Designing a nanobody against an AraC effector-binding domain

The target is a bacterial protein containing an AraC effector-binding domain, and the binder is a 119-residue nanobody. All structures and binding effects here are computed; none has been measured.

Target sequence: MKIILIALTIESVILNMEGAHLKIEEFKDVTIAYMRRTGDYGFKNKILMENFKEHLRKENLLNSNSIILGIALDNPADTDRDKLRYDVGLIVSGEPNTALDIRKIPDGMYAVFELPHTEQDVAAFWSNIEQLVGDLTVDKAKPMIERYSADKVAKHLCEFCIPLKTD

Starting nanobody: QVQLQESGGGLVQAGGSLRLSCAASGSTDGIKVMGWYRQAPGKLRELVAAINIGGEAQYADSVKGRFTISRDNAKNTVYLQMNSLKAEDTAVYYCNAFQIRRRILHPYWGQGTQVTVSS

Co-folded model of the target and the binder:
């Protein structure tokens, strides 16, 4: 039986903080079917993502509403390079019938940044993340998330979802 | 500790109008944006309109031109004027606020008010 995947609609609002606009989304009950690798971040994470997408194509799990996540679970500054974990996942709903491992994304509020998917723009994003989050505090207990939807990928865009402290 | 109290919902005929109100009380310093979400049976909660402290408003495409969000600073209250109402506007409408205190984001929700549009 094939999994019929329905992307979750995430509510968003724009905050005006000292003249800057920040898009905030609530992640609630977001579940992924995923693959994990352990080892240094970089080229091998790209290989994992491509193998994952090929698996999804072979299983007819991709459609125009599919959302794929890249999740760096560990901080390279705090974790040995051979122990860094990286997940690639497909957002799923209900009780999906798949051989892939299933887990939830931590519930919470995420600052969402849309940018061109180029090495230069991604590097600039990470270099300026502290200023981009502004007056808010990153929730270091939750991973930062790369998000890919079919329509944004077609426009050569990607999204970064940065968990925020609430409460 | 912000409390949000909605009012103004009810039954209205298609093509009619309603005005929702949401009064914020308690420790309201640091509220950056207030707005309205709605949830119809069997659907996900969706943003309807929001207004920030600078008076800038945003709207869902489905309500642009028909709904207007505004605020009254003296009353610490936001309003949603809903004109040209349609059956598909039937939902529970929730007031929402986002507050930033000491660099922490605090979301608040009202208990919701029912809007029903009959044909």
């Amino acid at each position: 039986m094939k999994i019929i995947l329905i992307a979750l609609t995430i509510e968003s609002v724009i905050l005006n903080m000292e003249g800057a606009h920040l898009k905030i989304e609530e992640f609630k009950d977001v579940t992924i079917a995923y693959m994990r690798r352990t080892g240094d971040y970089g080229f091998k994470n790209k290989i994992l993502m491509e193998n994952f997408k090929e698996h999804l194509r072979k299983e007819n799990l991709l459609n125009s509403n599919s959302i794929i996540l890249g999740i760096a679970l560990d901080n390279p500054a705090d974790t040995d390079r051979d122990k860094l974990r990286y997940d690639v996942g497909l957002i799923v709903s209900g009780e999906p019938n798949t051989a892939l491992d299933i887990r939830k994304i931590p519930d919470g509020m995420y600052a969402v940044f849309e940018l061109p998917h180029t090495e230069q723009d991604v590097a600039a994003f990470w270099s300026n993340i502290e200023q981009l989050v502004g007056d808010l505090t990153v929730d270091k207990a939750k991973p930062m998330i790369e998000r890919y939807s079919a329509d944004k990928v077609a426009k050569h865009l990607c999204e970064f979802c940065i968990p925020l402290k609430t409460d | 500790q912000v409390q949000l109290q909605e009012s103004g919902g009810g039954l209205v005929q298609a093509g009619g109008s309603l005005r929702l109100s949401c009064a914020a009380s308690g420790s309201t310093d640091g509220i950056k944006v207030m707005g309205w979400y709605r949830q119809a049976p069997g659907k996900l909660r969706e943003l309807v309109a929001a207004i920030n402290i600078g008076g800038e408003a945003q709207y869902a495409d489905s309500v642009k031109g028909r709904f207007t969000i505004s605020r009254d600073n003296a009353k610490n209250t936001v309003y949603l004027q809903m004109n040209s109402l349609k059956a598909e506007d039937t939902a529970v409408y929730y007031c929402n606020a986002f507050q930033i205190r000491r660099r922490i984001l605090h979301p608040y929700w009202g208990q919701g008010t029912q809007v029903t549009v009959s044909s």

Numbering is sequential along each chain, not by an antibody scheme. The starting site comprises the target's E11–M17 stretch, M109 on a strand, the D135–T137 loop and the K165–D167 tail. Each round mutates the reference, meaning the best nanobody so far.

V33F: keep or toss, on predicted binding?

Result: Toss; predicted binding worsens. In CDR1, V33 rests against target V13 and L15. With phenylalanine, no reliable pose emerges, perhaps because the ring lacks room in this arrangement.

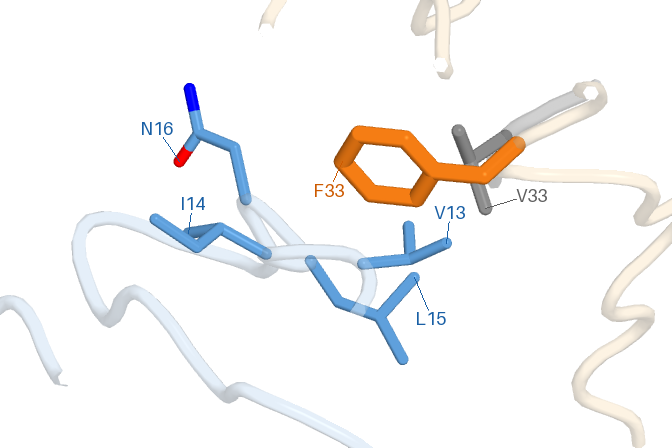
V33F near target V13, I14, L15 and N16, with the old side chain gray, the new one orange and target residues blue. The close-ups each come from a single predicted structure, whose polar contacts are dashed; a bond that most other predictions lack is treated as absent in the text.

Would L105Q be expected to mature affinity?

Result: No, it erodes predicted affinity. L105 in CDR3 nestles against target M109, L136 and T166 while its backbone pairs with K165. Glutamine leaves the placement uncertain, and its polar amide probably suits this greasy patch poorly.

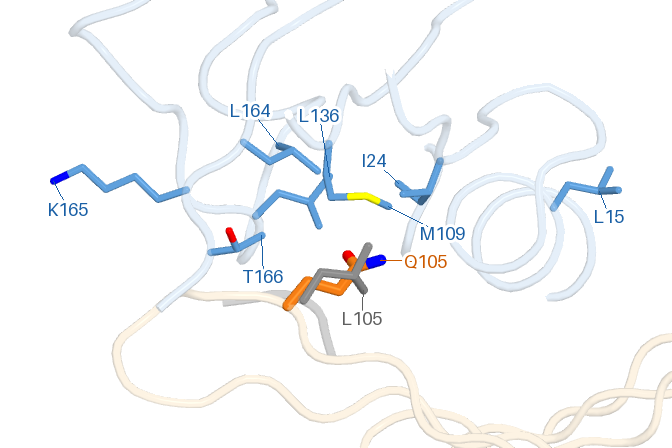
L105Q with target M109, L136, K165 and T166.

Suppose the budget covers only variants predicted to bind better. Does R103N qualify?

Result: It doesn't; predicted binding falls. R103 in CDR3 lies along target D135 and L136, hydrogen-bonding to the L136 backbone and to T137. Asparagine yields no dependable pose and may be too short to replace it.

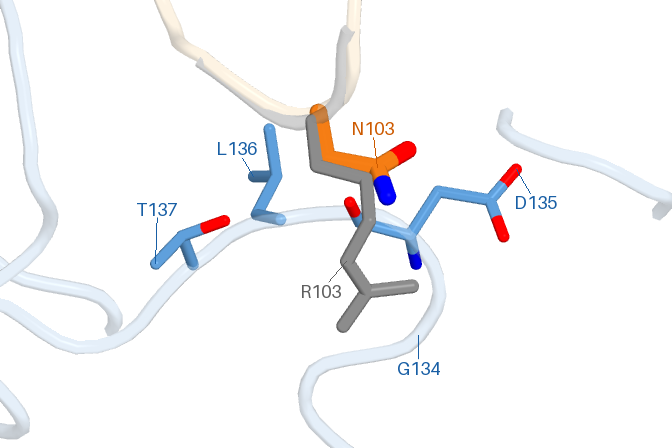
R103N beside target G134 to T137.

Is the P107G variant modelled as tighter or looser than the reference?

Result: Looser, as modelled. P107 in CDR3 touches target M109. Glycine removes the ring and frees the backbone, either of which could explain why the variant finds no convincing pose.

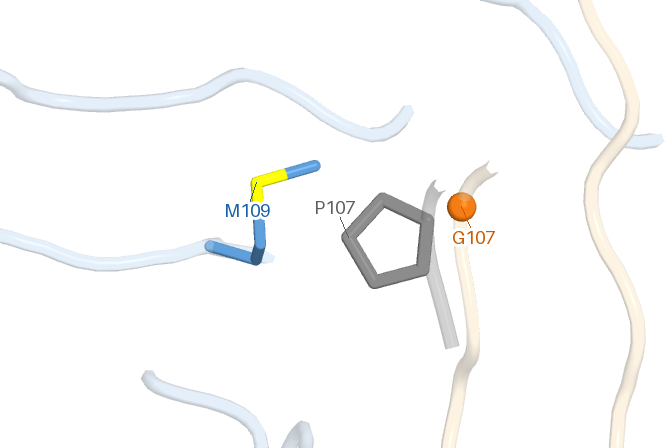
P107G next to target M109.

In which direction does L105E push computed binding?

Result: Downward, with no trustworthy pose. Leucine's place against target M109 and L136 would now hold a carboxylate, which is likely costly to shield from water.

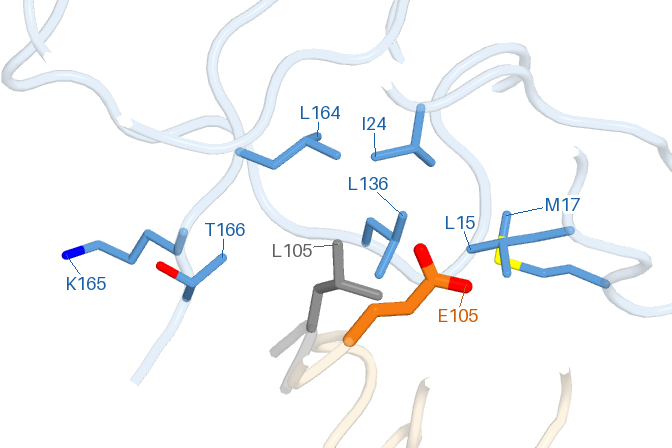
L105E laid onto the earlier design's pose, near target L136, K165 and T166.

F98L: keep or toss?

Result: Keep; predicted binding improves, and this becomes the reference. F98 in CDR3 presses on target V13 and M109, whereas leucine only grazes these and L15. Elsewhere, binder L47 reaches target V13, Q58 bonds to the S12 backbone and P107 meets T166, while binder Y37 loses E11, and N52 and E56 lose N16. The smaller side chain may let the nanobody settle differently.

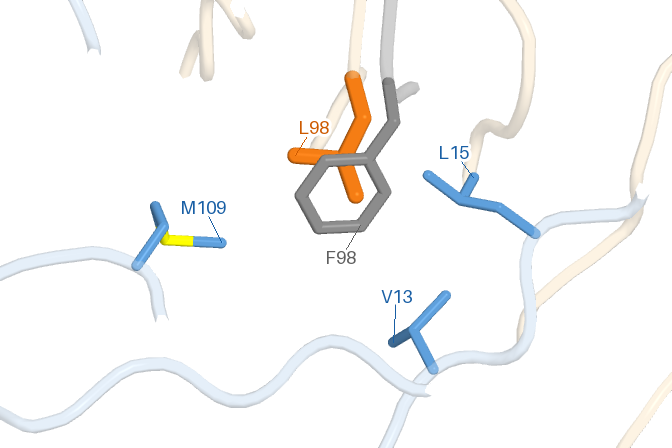
F98L with target V13, L15 and M109.

With L98 in place, would V33F count as affinity-maturing?

Result: Yes, predicted affinity rises, and the reference now carries V33F/F98L. The pose shifts, and position 33 trades target V13 and L15 for the hydrophobic L22 and I24. Binder L47 and Q58 lose their hold on target S12–I14. Framework Y37 gains packing and a hydrogen bond to the target's E26 backbone, although binder R45 nears the like-charged K28. The contrast with the first round suggests that the ring needs the smaller residue at 98.

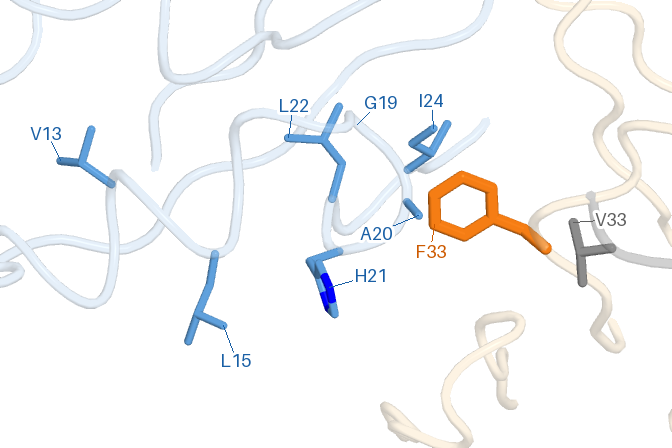
V33F with target V13, L15, L22 and I24.

Does P107V earn a place in a budget reserved for predicted gains?

Result: It doesn't; predicted binding drops sharply. Proline now contacts target M109 and T166, and valine gives no credible pose. As glycine also loses ground, proline's backbone constraint probably matters more than hydrophobicity alone.

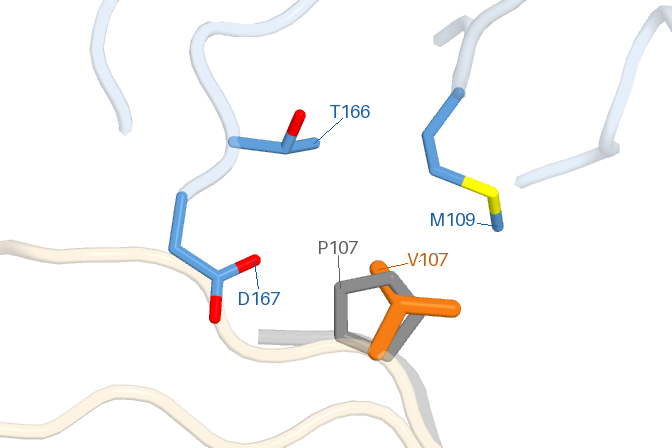
P107V laid onto the earlier design's pose, near target M109, T166 and D167.

Is R103M a tighter or a looser binder in the model?

Result: Far looser in the model, and its placement is unresolved. Methionine is long, but its side chain cannot donate arginine's hydrogen bond to the target's L136 backbone. Together with asparagine, this suggests a need for both reach and a donor.

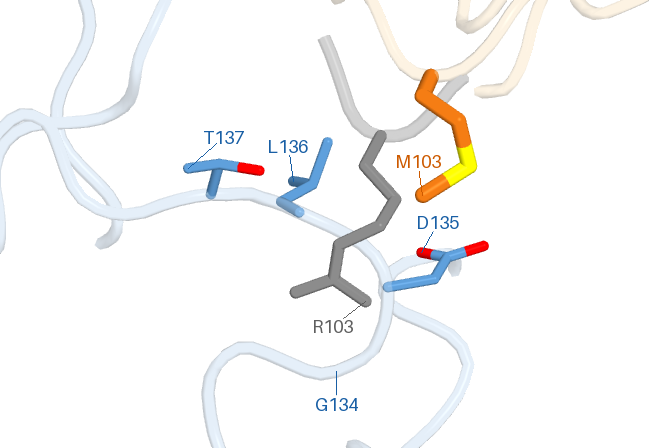
R103M laid onto the earlier design's pose, beside target G134 to T137.

Which way does I104W move predicted binding?

Result: Steeply downward. I104 in CDR3 leans on target K165 and T166. Tryptophan produces no reliable pose, possibly because it is too bulky beside the tail.

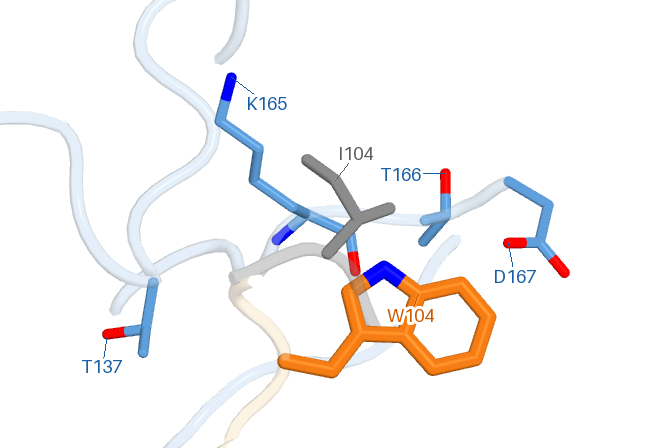
I104W with target T137 and K165 to D167.

I104T: keep or toss?

Result: Toss; computed binding worsens. Threonine stays on the target's tail, touching T166 and D167 but no longer K165. It retains isoleucine's branching with less hydrocarbon, which may weaken the packing.

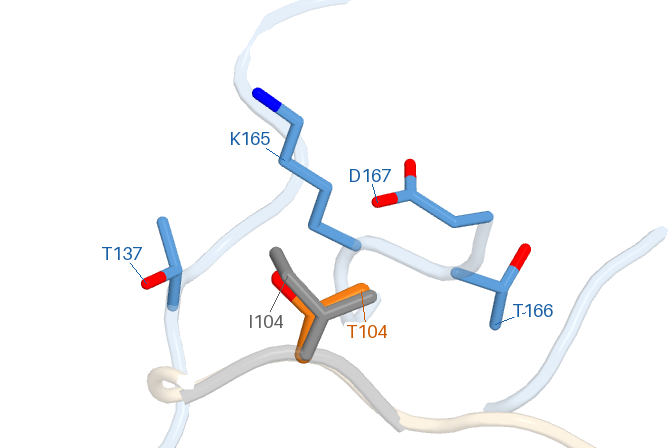
I104T with target K165, T166 and D167.

Would F33M be an affinity-maturing change?

Result: No, predicted affinity erodes badly. Methionine leaves target L22 and I24 for V13, I14 and L15, and binder L98 loses target M109. A flexible chain apparently cannot hold the arrangement that the ring supports.

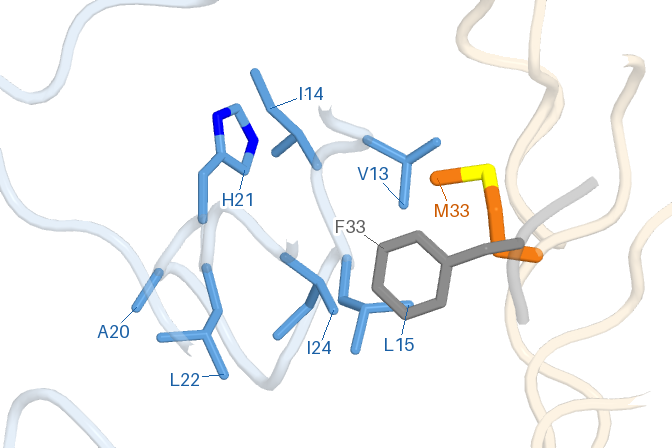
F33M with target V13 to L15, L22 and I24.

If only predicted improvements are funded, does L105I qualify?

Result: It doesn't; predicted binding is about flat, so leucine stays. Isoleucine keeps target M109 and L136 and the backbone bonds to K165 and D167. It exchanges I24 for L164 and T166, while binder P107 loses T166. The patch seems to accept either aliphatic shape.

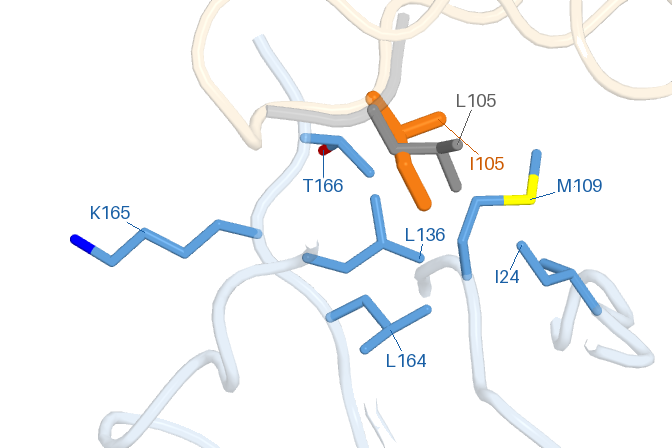
L105I with target I24, M109, L136, L164 and T166.

Against the present reference, is L105Q tighter or looser?

Result: Much looser, by prediction, again without a dependable pose. Leucine now sits among target I24, M109 and L136, where an amide would probably find few hydrogen-bond partners.

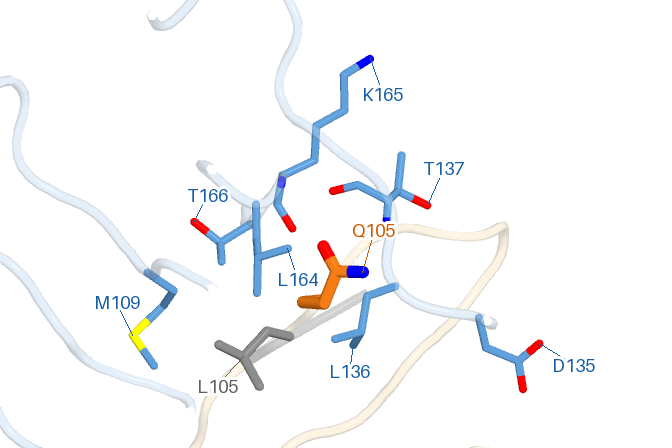
L105Q with target M109, L136, K165 and T166.

Where does L98K send modelled binding?

Result: Far downward. Lysine touches target I24 and M109 just as leucine does, but binder Y37 loses target E26, and binder E56 loses its hydrogen bond to H21. A charge beside these nonpolar residues may unsettle the wider interface.

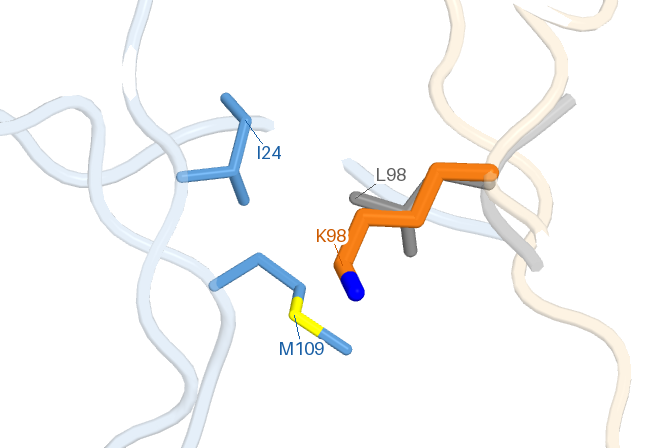
L98K with target I24 and M109.

I104R: keep or toss?

Result: Toss; predicted binding is much worse, with no convincing pose. Arginine puts a long, positive side chain where isoleucine meets target K165 and T166. Repulsion from K165 is possible, but all three replacements fit a broader preference for a compact hydrophobe.

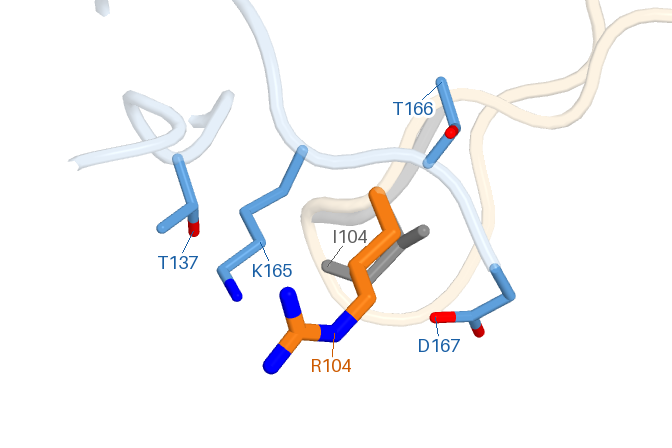
I104R with target T137 and K165 to D167.

Would E56F be expected to mature affinity?

Result: Yes, predicted affinity improves, and E56F joins the reference. E56 in CDR2 touches and hydrogen-bonds to target H21. Phenylalanine gives up that bond but covers both A20 and H21, so the added nonpolar contact appears to outweigh the loss.

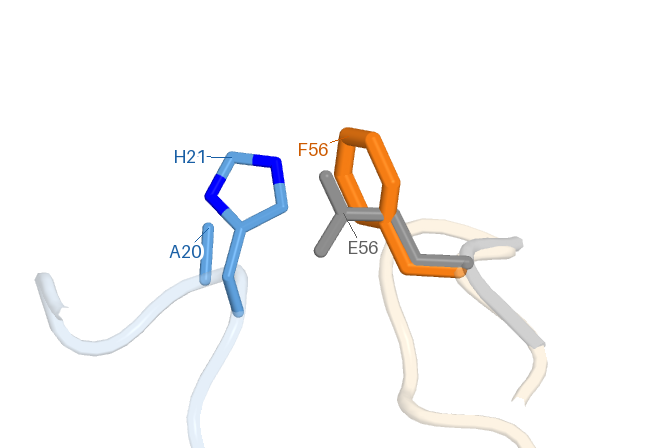
E56F with target A20 and H21.

On a budget limited to predicted gains, does K32Q make the cut?

Result: It doesn't; predicted binding is essentially level, so lysine stays. Neither side chain at this CDR1 position makes lasting contact with the target. Binder R103 gains a salt bridge to target D135, without evident benefit.

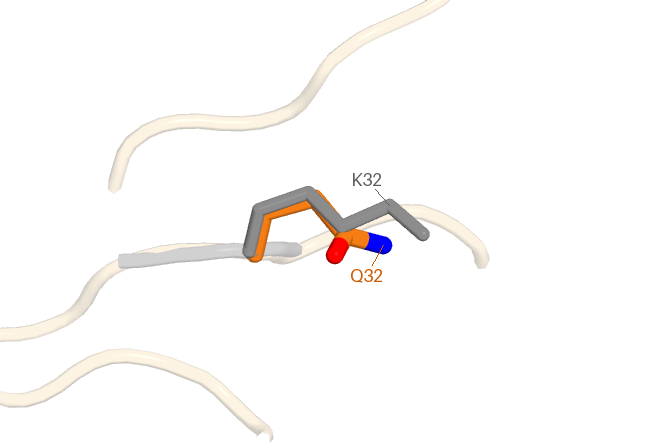
K32Q, with no target residue close enough to be drawn.

The best design overall is V33F/E56F/F98L, predicted to bind far better than the start, with a confidently modelled interface.

Final nanobody: QVQLQESGGGLVQAGGSLRLSCAASGSTDGIKFMGWYRQAPGKLRELVAAINIGGFAQYADSVKGRFTISRDNAKNTVYLQMNSLKAEDTAVYYCNALQIRRRILHPYWGQGTQVTVSS

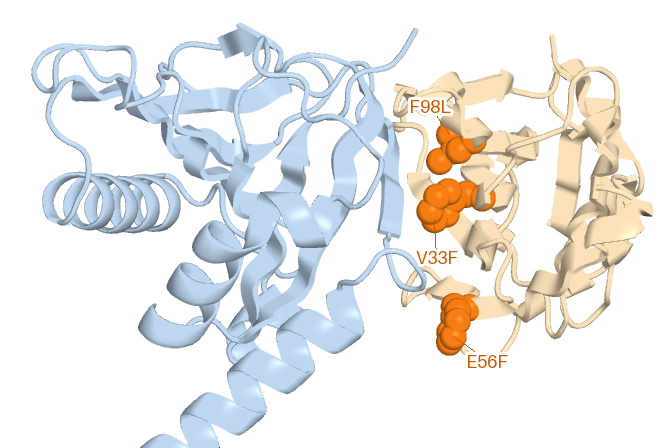
The final complex, with the target pale blue, the binder pale orange and side chains that differ from the start as orange spheres.

The predictions favor a binder that covers the target's hydrophobic L22, I24, M109 and L136 while holding its tail. They favor phenylalanine at binder 33 against L22 and I24, provided 98 is leucine, and another phenylalanine at 56 over A20 and H21. In CDR3, they favor arginine at 103 for the D135–T137 loop, isoleucine at 104 along the tail, leucine or isoleucine at 105 with its backbone paired to the tail, and proline at 107. Framework Y37, R45 and W109 also meet target E26, though no round tests them.

By the same predictions, the things to avoid are polar or charged side chains at 105, lysine at 98, methionine at 33, bulky or polar replacements at 104, and loss of R103 or P107. A mutation's predicted value can also depend on the rest of the binder, as V33F shows.